Engineer: The site on LSU ribosomal protein L7AE from Eubacteriales is mostly helical and mixes hydrophobic side chains with polar and charged ones. How does a nanobody cover the greasy parts without stranding a charge away from water?

The target is: MSGSVFHLLGLSQRAGKTVSGDFAVRENIIKGKVKLLIIAADTSERIKQEYIRIGQSKKVTTKIAFTKHELGSALGKSPRAAVAIMDPNFARGIESLLEGGEA

The starting nanobody is: EVQLVESGGGVVQPGGSLRLSCAASGFTSRILGLHWVRQAPGKGPEWVSSIIVIVDLTLYADSVKGRFTISRDNSKNTLYLQMNSLRPEDTALYYCARTDIDSKDYYDVFDGEDYSSQGTLVTVSS

Here is the predicted structure of the unmutated complex.
Amino acid sequence: MSGSVFHLLGLSQRAGKTVSGDFAVRENIIKGKVKLLIIAADTSERIKQEYIRIGQSKKVTTKIAFTKHELGSALGKSPRAAVAIMDPNFARGIESLLEGGEA
Amino acid sequence: EVQLVESGGGVVQPGGSLRLSCAASGFTSRILGLHWVRQAPGKGPEWVSSIIVIVDLTLYADSVKGRFTISRDNSKNTLYLQMNSLRPEDTALYYCARTDIDSKDYYDVFDGEDYSSQGTLVTVSS
Repeated sequence: MSGSVFHLLGLSQRAGKTVSGDFAVRENIIKGKVKLLIIAADTSERIKQEYIRIGQSKKVTTKIAFTKHELGSALGKSPRAAVAIMDPNFARGIESLLEGGEA
Repeated sequence: EVQLVESGGGVVQPGGSLRLSCAASGFTSRILGLHWVRQAPGKGPEWVSSIIVIVDLTLYADSVKGRFTISRDNSKNTLYLQMNSLRPEDTALYYCARTDIDSKDYYDVFDGEDYSSQGTLVTVSS
């Protein structure tokens, strides 16, 4: 199941529908453009709570999953504390797969 | 072992239509996604469309949305791409590709290590 999420993350990145990096993620949440926010589980508790608070203020679906290394690798990038999905179709697919893997 | 065979390419005028087929053989379990990728002469591969099988989701590149339709016939183990309103920039060699649930290279849908890809050529010219 994890590989399925990473596959969709990679496709989302190639389609230009994924944003990563702290400033870019925060900016796009504030602009109302984020459909799904994924926060790496090994991100510090303080930083997780900051992302959760910002996401909640814009009613962004937020999930805690994977490590920073795994999220970065899925996008072909260095480790990422958070990844934002900008497209509703990709977000729906990723969210469905995350729910299947978390139970 | 999975083998993929593309067909249906040809020469059409702008505004025309073609239907590509991709017949798969071998093991069919554990499929994550089925994909169409194209490569114009002298350019790198470009993702076109996917079916994400496990969540029954279809996805399209912005350049083809509204013109191309991806579909699948499970009984025939065949993937299709219906291409309408074709443009000269759609000229390319078209490949199908498969990703399995246990794929290691999940951010590069073009890592066709398990496909025998000759492709099918689509030429759109007036």

Analyst: We can compare each variant with the reference, meaning the best design so far. The structures and binding outcomes here all come from computational prediction, not measurement. Numbering is sequential along each chain and follows no antibody scheme.

Engineer: Take L57D/Y106N. Binder Leu57 grazes target Asn89, Arg92 and Gly93, while binder Tyr106 rests against target Phe6, His7 and Ala74. Does the variant retain, exceed or fall short of the reference's binding?

Analyst: It is predicted to fall short, with no reliable pose. Losing the aromatic ring may cost packing, but the two edits cannot be separated.

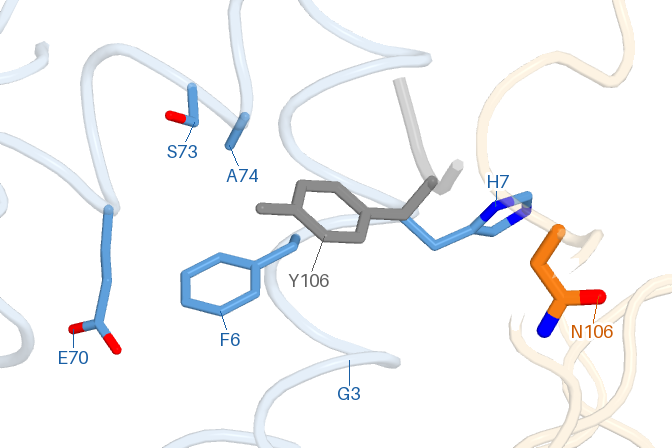
Y106N is overlaid on the reference pose near target Phe6, His7 and Ala74, with the old side chain gray, the new one orange and target residues blue. Here and below, any dashes link polar atoms that lie close in one sampled model; the text counts only contacts that most of the models share.

Engineer: L57M/V109L changes that same leucine and binder Val109, which has no steady contact. Beneficial, detrimental or neutral?

Analyst: Neutral, as modelled. Met57 settles against target Arg92 and Gly93, and Leu109 brushes target Leu11. Binder Val55 also reaches target Ser96, while binder Lys65 nears the like-charged target Lys17. Small gains and repulsion may cancel, and the reference stays.

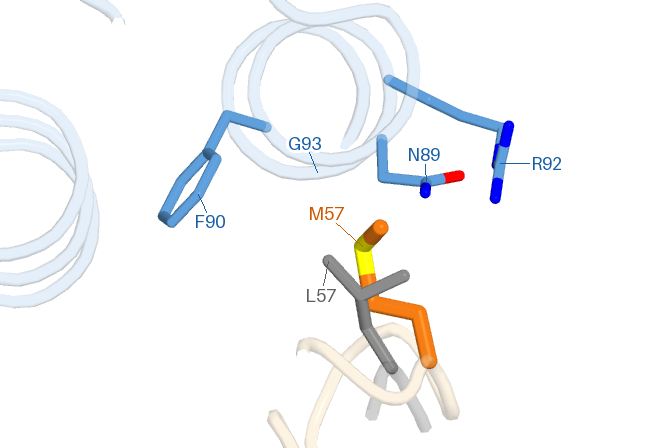
L57M is shown with target Asn89, Phe90, Arg92 and Gly93.

Engineer: Binder Leu32 lies against target Ser4 and His7. Is binding weaker or stronger with L32I?

Analyst: Neither, by prediction, so Leu32 stays. Ile32 touches Ser4 but not His7, and binder Lys65 gains a salt bridge with target Asp87. Rearranging a side chain of the same size seems to offer no net advantage here.

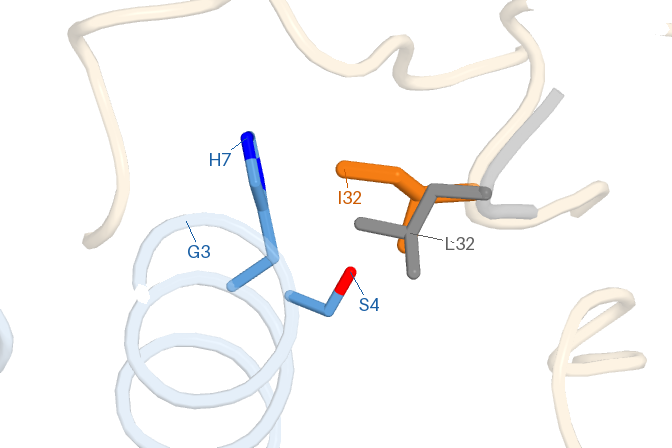
L32I is shown with target Gly3, Ser4 and His7.

Engineer: Binder Ile52 meets target Leu8. If we make I52L, do we lose affinity?

Analyst: Yes, predicted affinity falls, and the pose becomes uncertain. Both residues are hydrophobic and equal in size, so the fit probably depends on isoleucine's shape, which branches closer to the backbone.

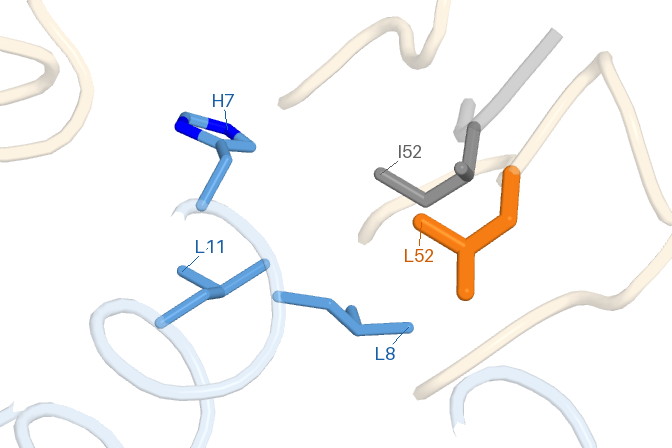
I52L is shown with target His7, Leu8 and Leu11.

Engineer: Binder Leu59 leans on target Phe90. Could L59S give a tighter hold?

Analyst: No, a looser hold is expected, with no dependable pose. Serine is likely too small and polar to cover that aromatic ring.

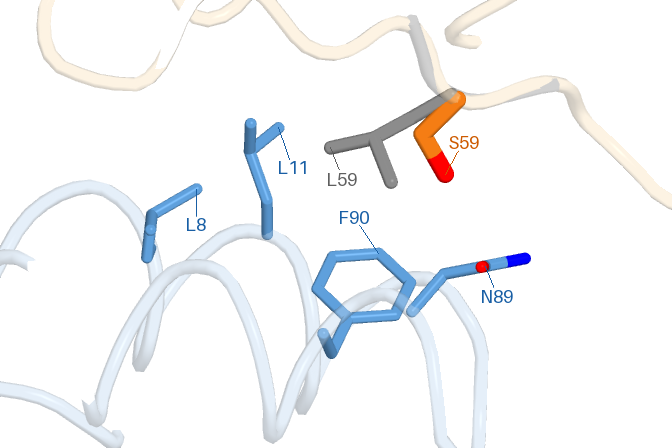
L59S is overlaid on the reference pose near target Leu8, Leu11, Asn89 and Phe90.

Engineer: L32R/Y107N replaces the leucine by target Ser4 and His7, plus binder Tyr107, which contacts target Ala74 and Gly76. Does it match, beat or trail the reference?

Analyst: It trails in predicted binding and cannot be placed with confidence. Both edits put more polar groups at packing positions, and either could be responsible.

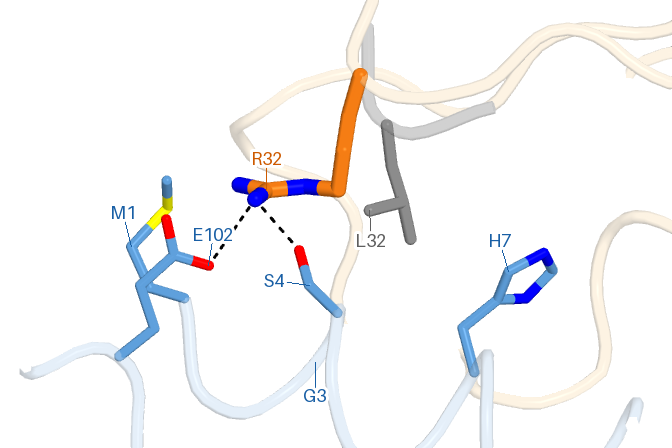
L32R is shown with target Met1, Ser4, His7 and Glu102.

Engineer: S50K/Y107Q changes that tyrosine along with binder Ser50, which only skims target Leu11. Which label fits: beneficial, detrimental or neutral?

Analyst: Detrimental, in the prediction, and no clear pose emerges. Lysine may bring bulk and charge too near Leu11, or the missing tyrosine ring may be the cause.

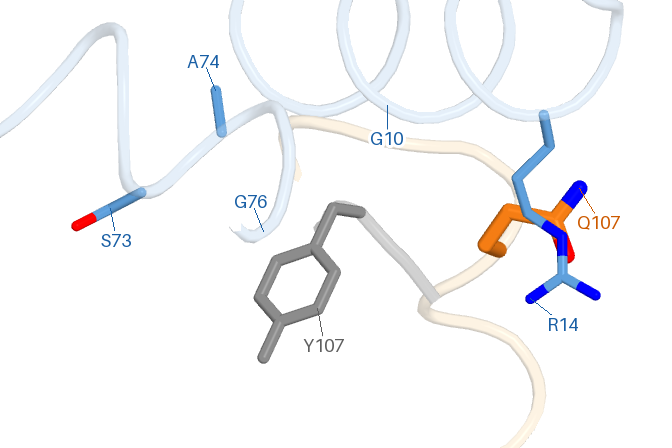
Y107Q is overlaid on the reference pose near target Arg14, Ala74 and Gly76.

Engineer: Binder Val55 touches target Leu97, and binder Tyr106 covers target Phe6, His7 and Ala74. Weaker or stronger with V55Q/Y106T?

Analyst: Weaker, as computed, with no trustworthy contacts to read. Each edit plausibly gives up hydrophobic packing, though their shares are unknown.

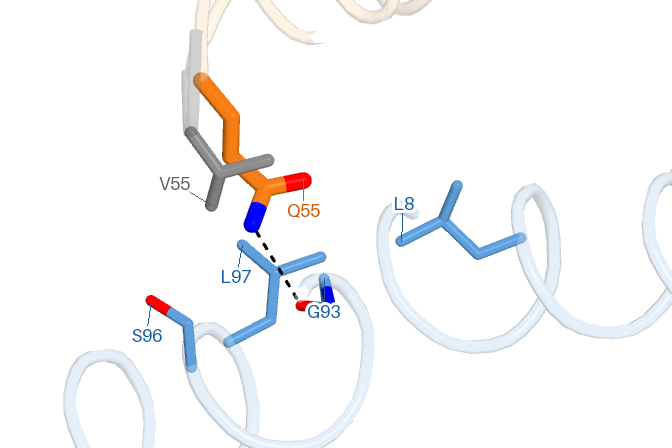
V55Q is shown with target Leu8, Gly93, Ser96 and Leu97.

Engineer: Binder Asp105 has no stable contact with the target. Does D105I cost affinity?

Analyst: No, predicted affinity rises, and this variant becomes the reference. Ile105 has no stable contact either, and the only addition is binder Lys65 approaching target Lys17, a like charge. The contacts do not explain the gain.

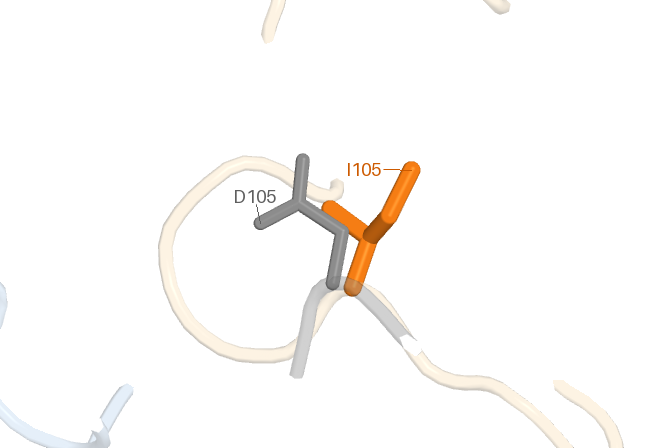
D105I is shown with no target residue close enough to draw.

Engineer: Binder Leu32 sits on target Ser4 and His7, and binder Val55 on target Leu97. Could L32F/V55L tighten the hold?

Analyst: Yes, the modelled hold is far tighter, and both edits join Ile105 in the reference. Each position keeps its partners, while Phe32 adds target Leu8 and Leu55 adds target Gly93. Binder Asp100 and Ser103 gain backbone hydrogen bonds to target His7, and binder Tyr106 trades target Gly3 for Ala74. The larger side chains probably fill space along the helices, though this pair alone cannot divide the credit.

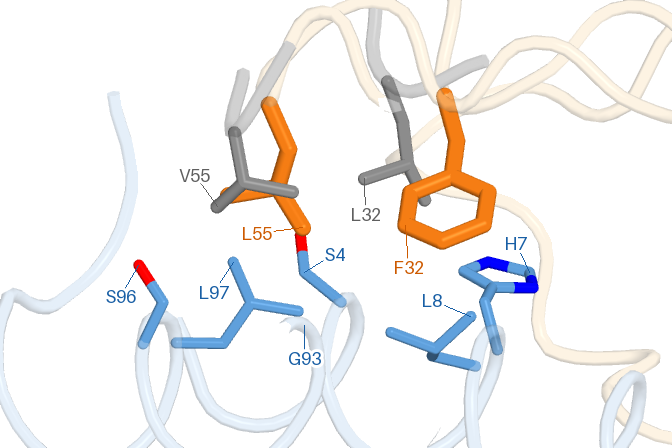
L32F/V55L is shown with target Ser4, His7, Leu8, Gly93 and Leu97.

Engineer: Binder Asp108 lacks a consistent partner on the target. Does D108S retain, exceed or fall short of the reference's binding?

Analyst: It is predicted to retain it, and is not carried forward. Ser108 also lacks a partner, which may explain the tolerance. A salt bridge appears between binder Asp111 and target Arg14, without evident benefit.

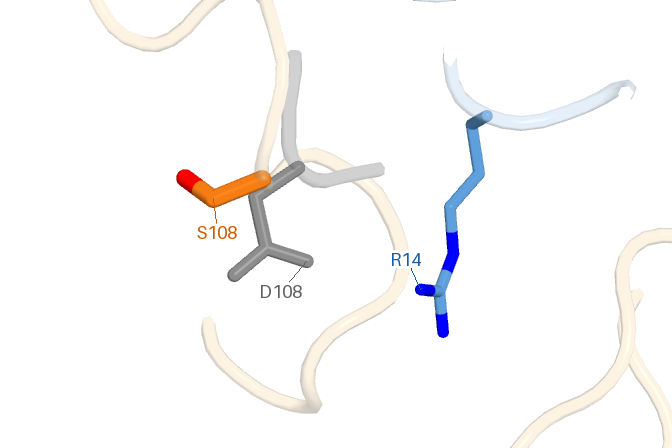
D108S is shown with target Arg14.

Engineer: Binder Leu59 now rests against target Asn89 and Phe90. Is L59N beneficial, detrimental or neutral?

Analyst: Strongly detrimental by prediction, leaving the pose unresolved. Asparagine is much nearer leucine's size than serine is, yet both lose, suggesting that Phe90 needs a nonpolar neighbour.

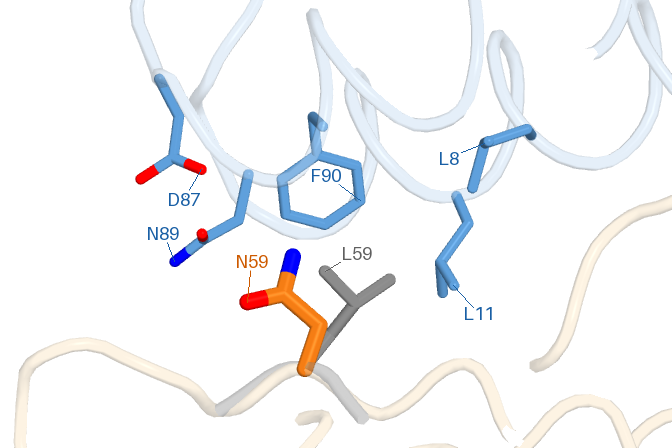
L59N is overlaid on the reference pose near target Asp87, Asn89 and Phe90.

Engineer: Binder Tyr106 contacts target Phe6, His7 and Ala74, and binder Tyr107 now lies on target Leu75 and Gly76. Is Y106R/Y107L weaker or stronger?

Analyst: Its computed binding is weaker. Arg106 makes no lasting contact, and Leu107 only grazes target Gly10, Arg14 and Leu75. The broad rings seem to supply packing that these replacements cannot, although neither edit is isolated.

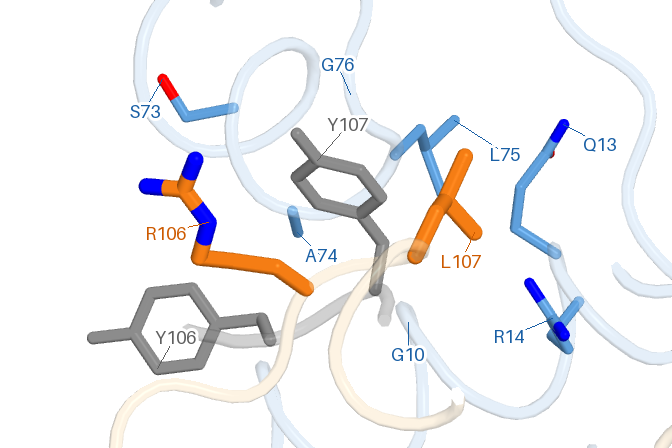
Y106R/Y107L is shown with target Gly10, Arg14, Ala74, Leu75 and Gly76.

Engineer: Binder Leu57 lightly touches target Asn89 and Gly93. Could L57I/Y107H, which also replaces the tyrosine on target Leu75 and Gly76, give a tighter hold?

Analyst: No, the expected hold is far looser, with no reliable placement. Histidine's smaller, more polar ring may be a poor substitute, but the altered branching at binder position 57 could also matter.

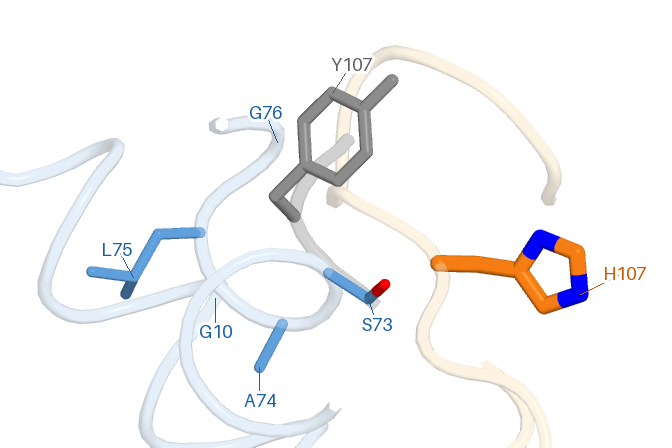
Y107H is overlaid on the reference pose near target Ala74, Leu75 and Gly76.

Engineer: Binder Phe32 spans target Ser4, His7 and Leu8. Does F32L match, exceed or fall short of the reference?

Analyst: It falls far short in predicted binding. Leu32 keeps only Ser4. Binder Asp100 loses its backbone hydrogen bond to target His7, and binder Ile54 shifts from target Leu97 to Met1. Because Leu55 remains, this variant isolates the importance of Phe32, whose ring probably helps seat the surrounding interface.

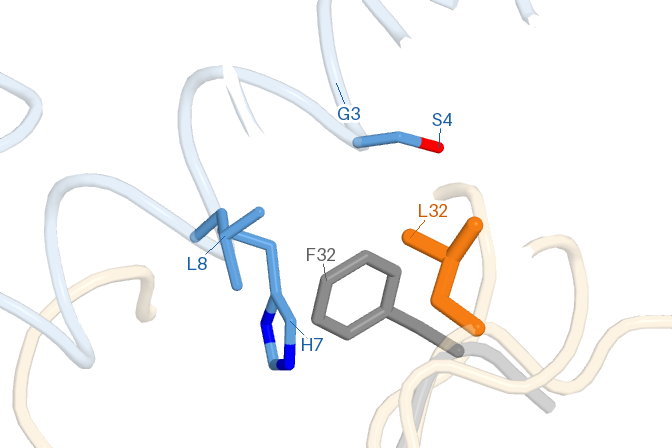
F32L is shown with target Gly3, Ser4, His7 and Leu8.

Engineer: Binder Ile101 makes a backbone hydrogen bond to target His7. If we make I101R, do we lose affinity?

Analyst: No, a gain is predicted, and the edit is kept. Arg101 instead hydrogen-bonds to the backbone of target Ala103, and binder Asp111 forms a salt bridge with target Arg14. That bridge also appears with the neutral D108S, so arginine's reach to the end of the target chain is the likelier explanation.

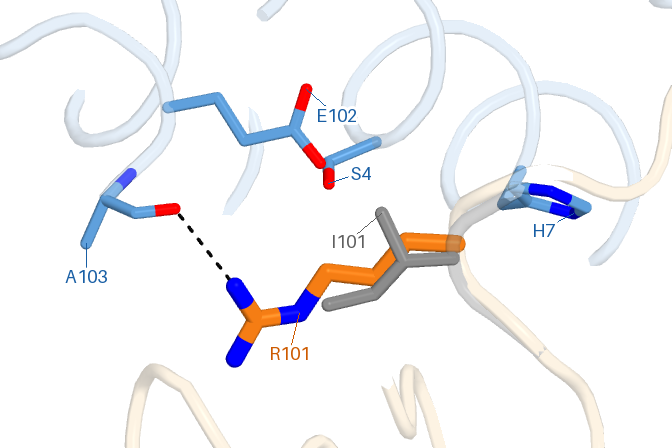
I101R is shown with target Ser4, His7, Glu102 and Ala103.

Engineer: Which design ranks best overall?

Analyst: The one carrying L32F/V55L/I101R/D105I. It has a confidently modelled interface and is predicted to bind far better than the start.

Its sequence is: EVQLVESGGGVVQPGGSLRLSCAASGFTSRIFGLHWVRQAPGKGPEWVSSIIVILDLTLYADSVKGRFTISRDNSKNTLYLQMNSLRPEDTALYYCARTDRDSKIYYDVFDGEDYSSQGTLVTVSS

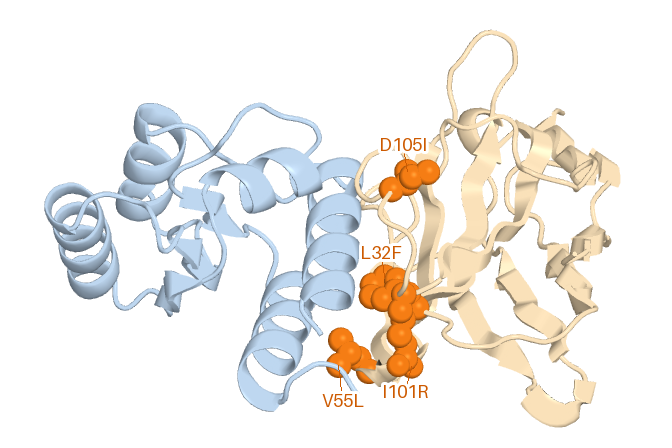
The whole final complex shows the target in pale blue and the binder in pale orange, with side chains that differ from the start as orange spheres.

Engineer: What does this target want from a binder?

Analyst: The predictions favor well-fitted hydrophobic cover for its helices. That means an aromatic Phe32 over target Ser4, His7 and Leu8, the branched shape of Ile52 against target Leu8, and a nonpolar Leu59 on target Phe90. Binder Ile54 and Leu55 cover target Leu97, while binder Trp47 and Phe110, neither of them varied, cover target Leu11. Tyrosines at binder positions 106 and 107 also appear favored, although that evidence comes entirely from paired edits.

Around this packing, the favored design supplies polar partners. Binder Asp100 and Ser103 make backbone hydrogen bonds to target His7, and the long binder Arg101 reaches target Ala103. Binder Asp62, Lys65 and Asp111 form salt bridges with target Lys17, Asp87 and Arg14, respectively. Isoleucine is preferred to aspartate at binder position 105, for no visible reason.

The predictions argue against shrinking the binder's Phe32, swapping Ile52 for leucine, making position 59 polar or giving up the tyrosines. They also caution against judging by an added contact alone, since several variants gain one and rank no higher.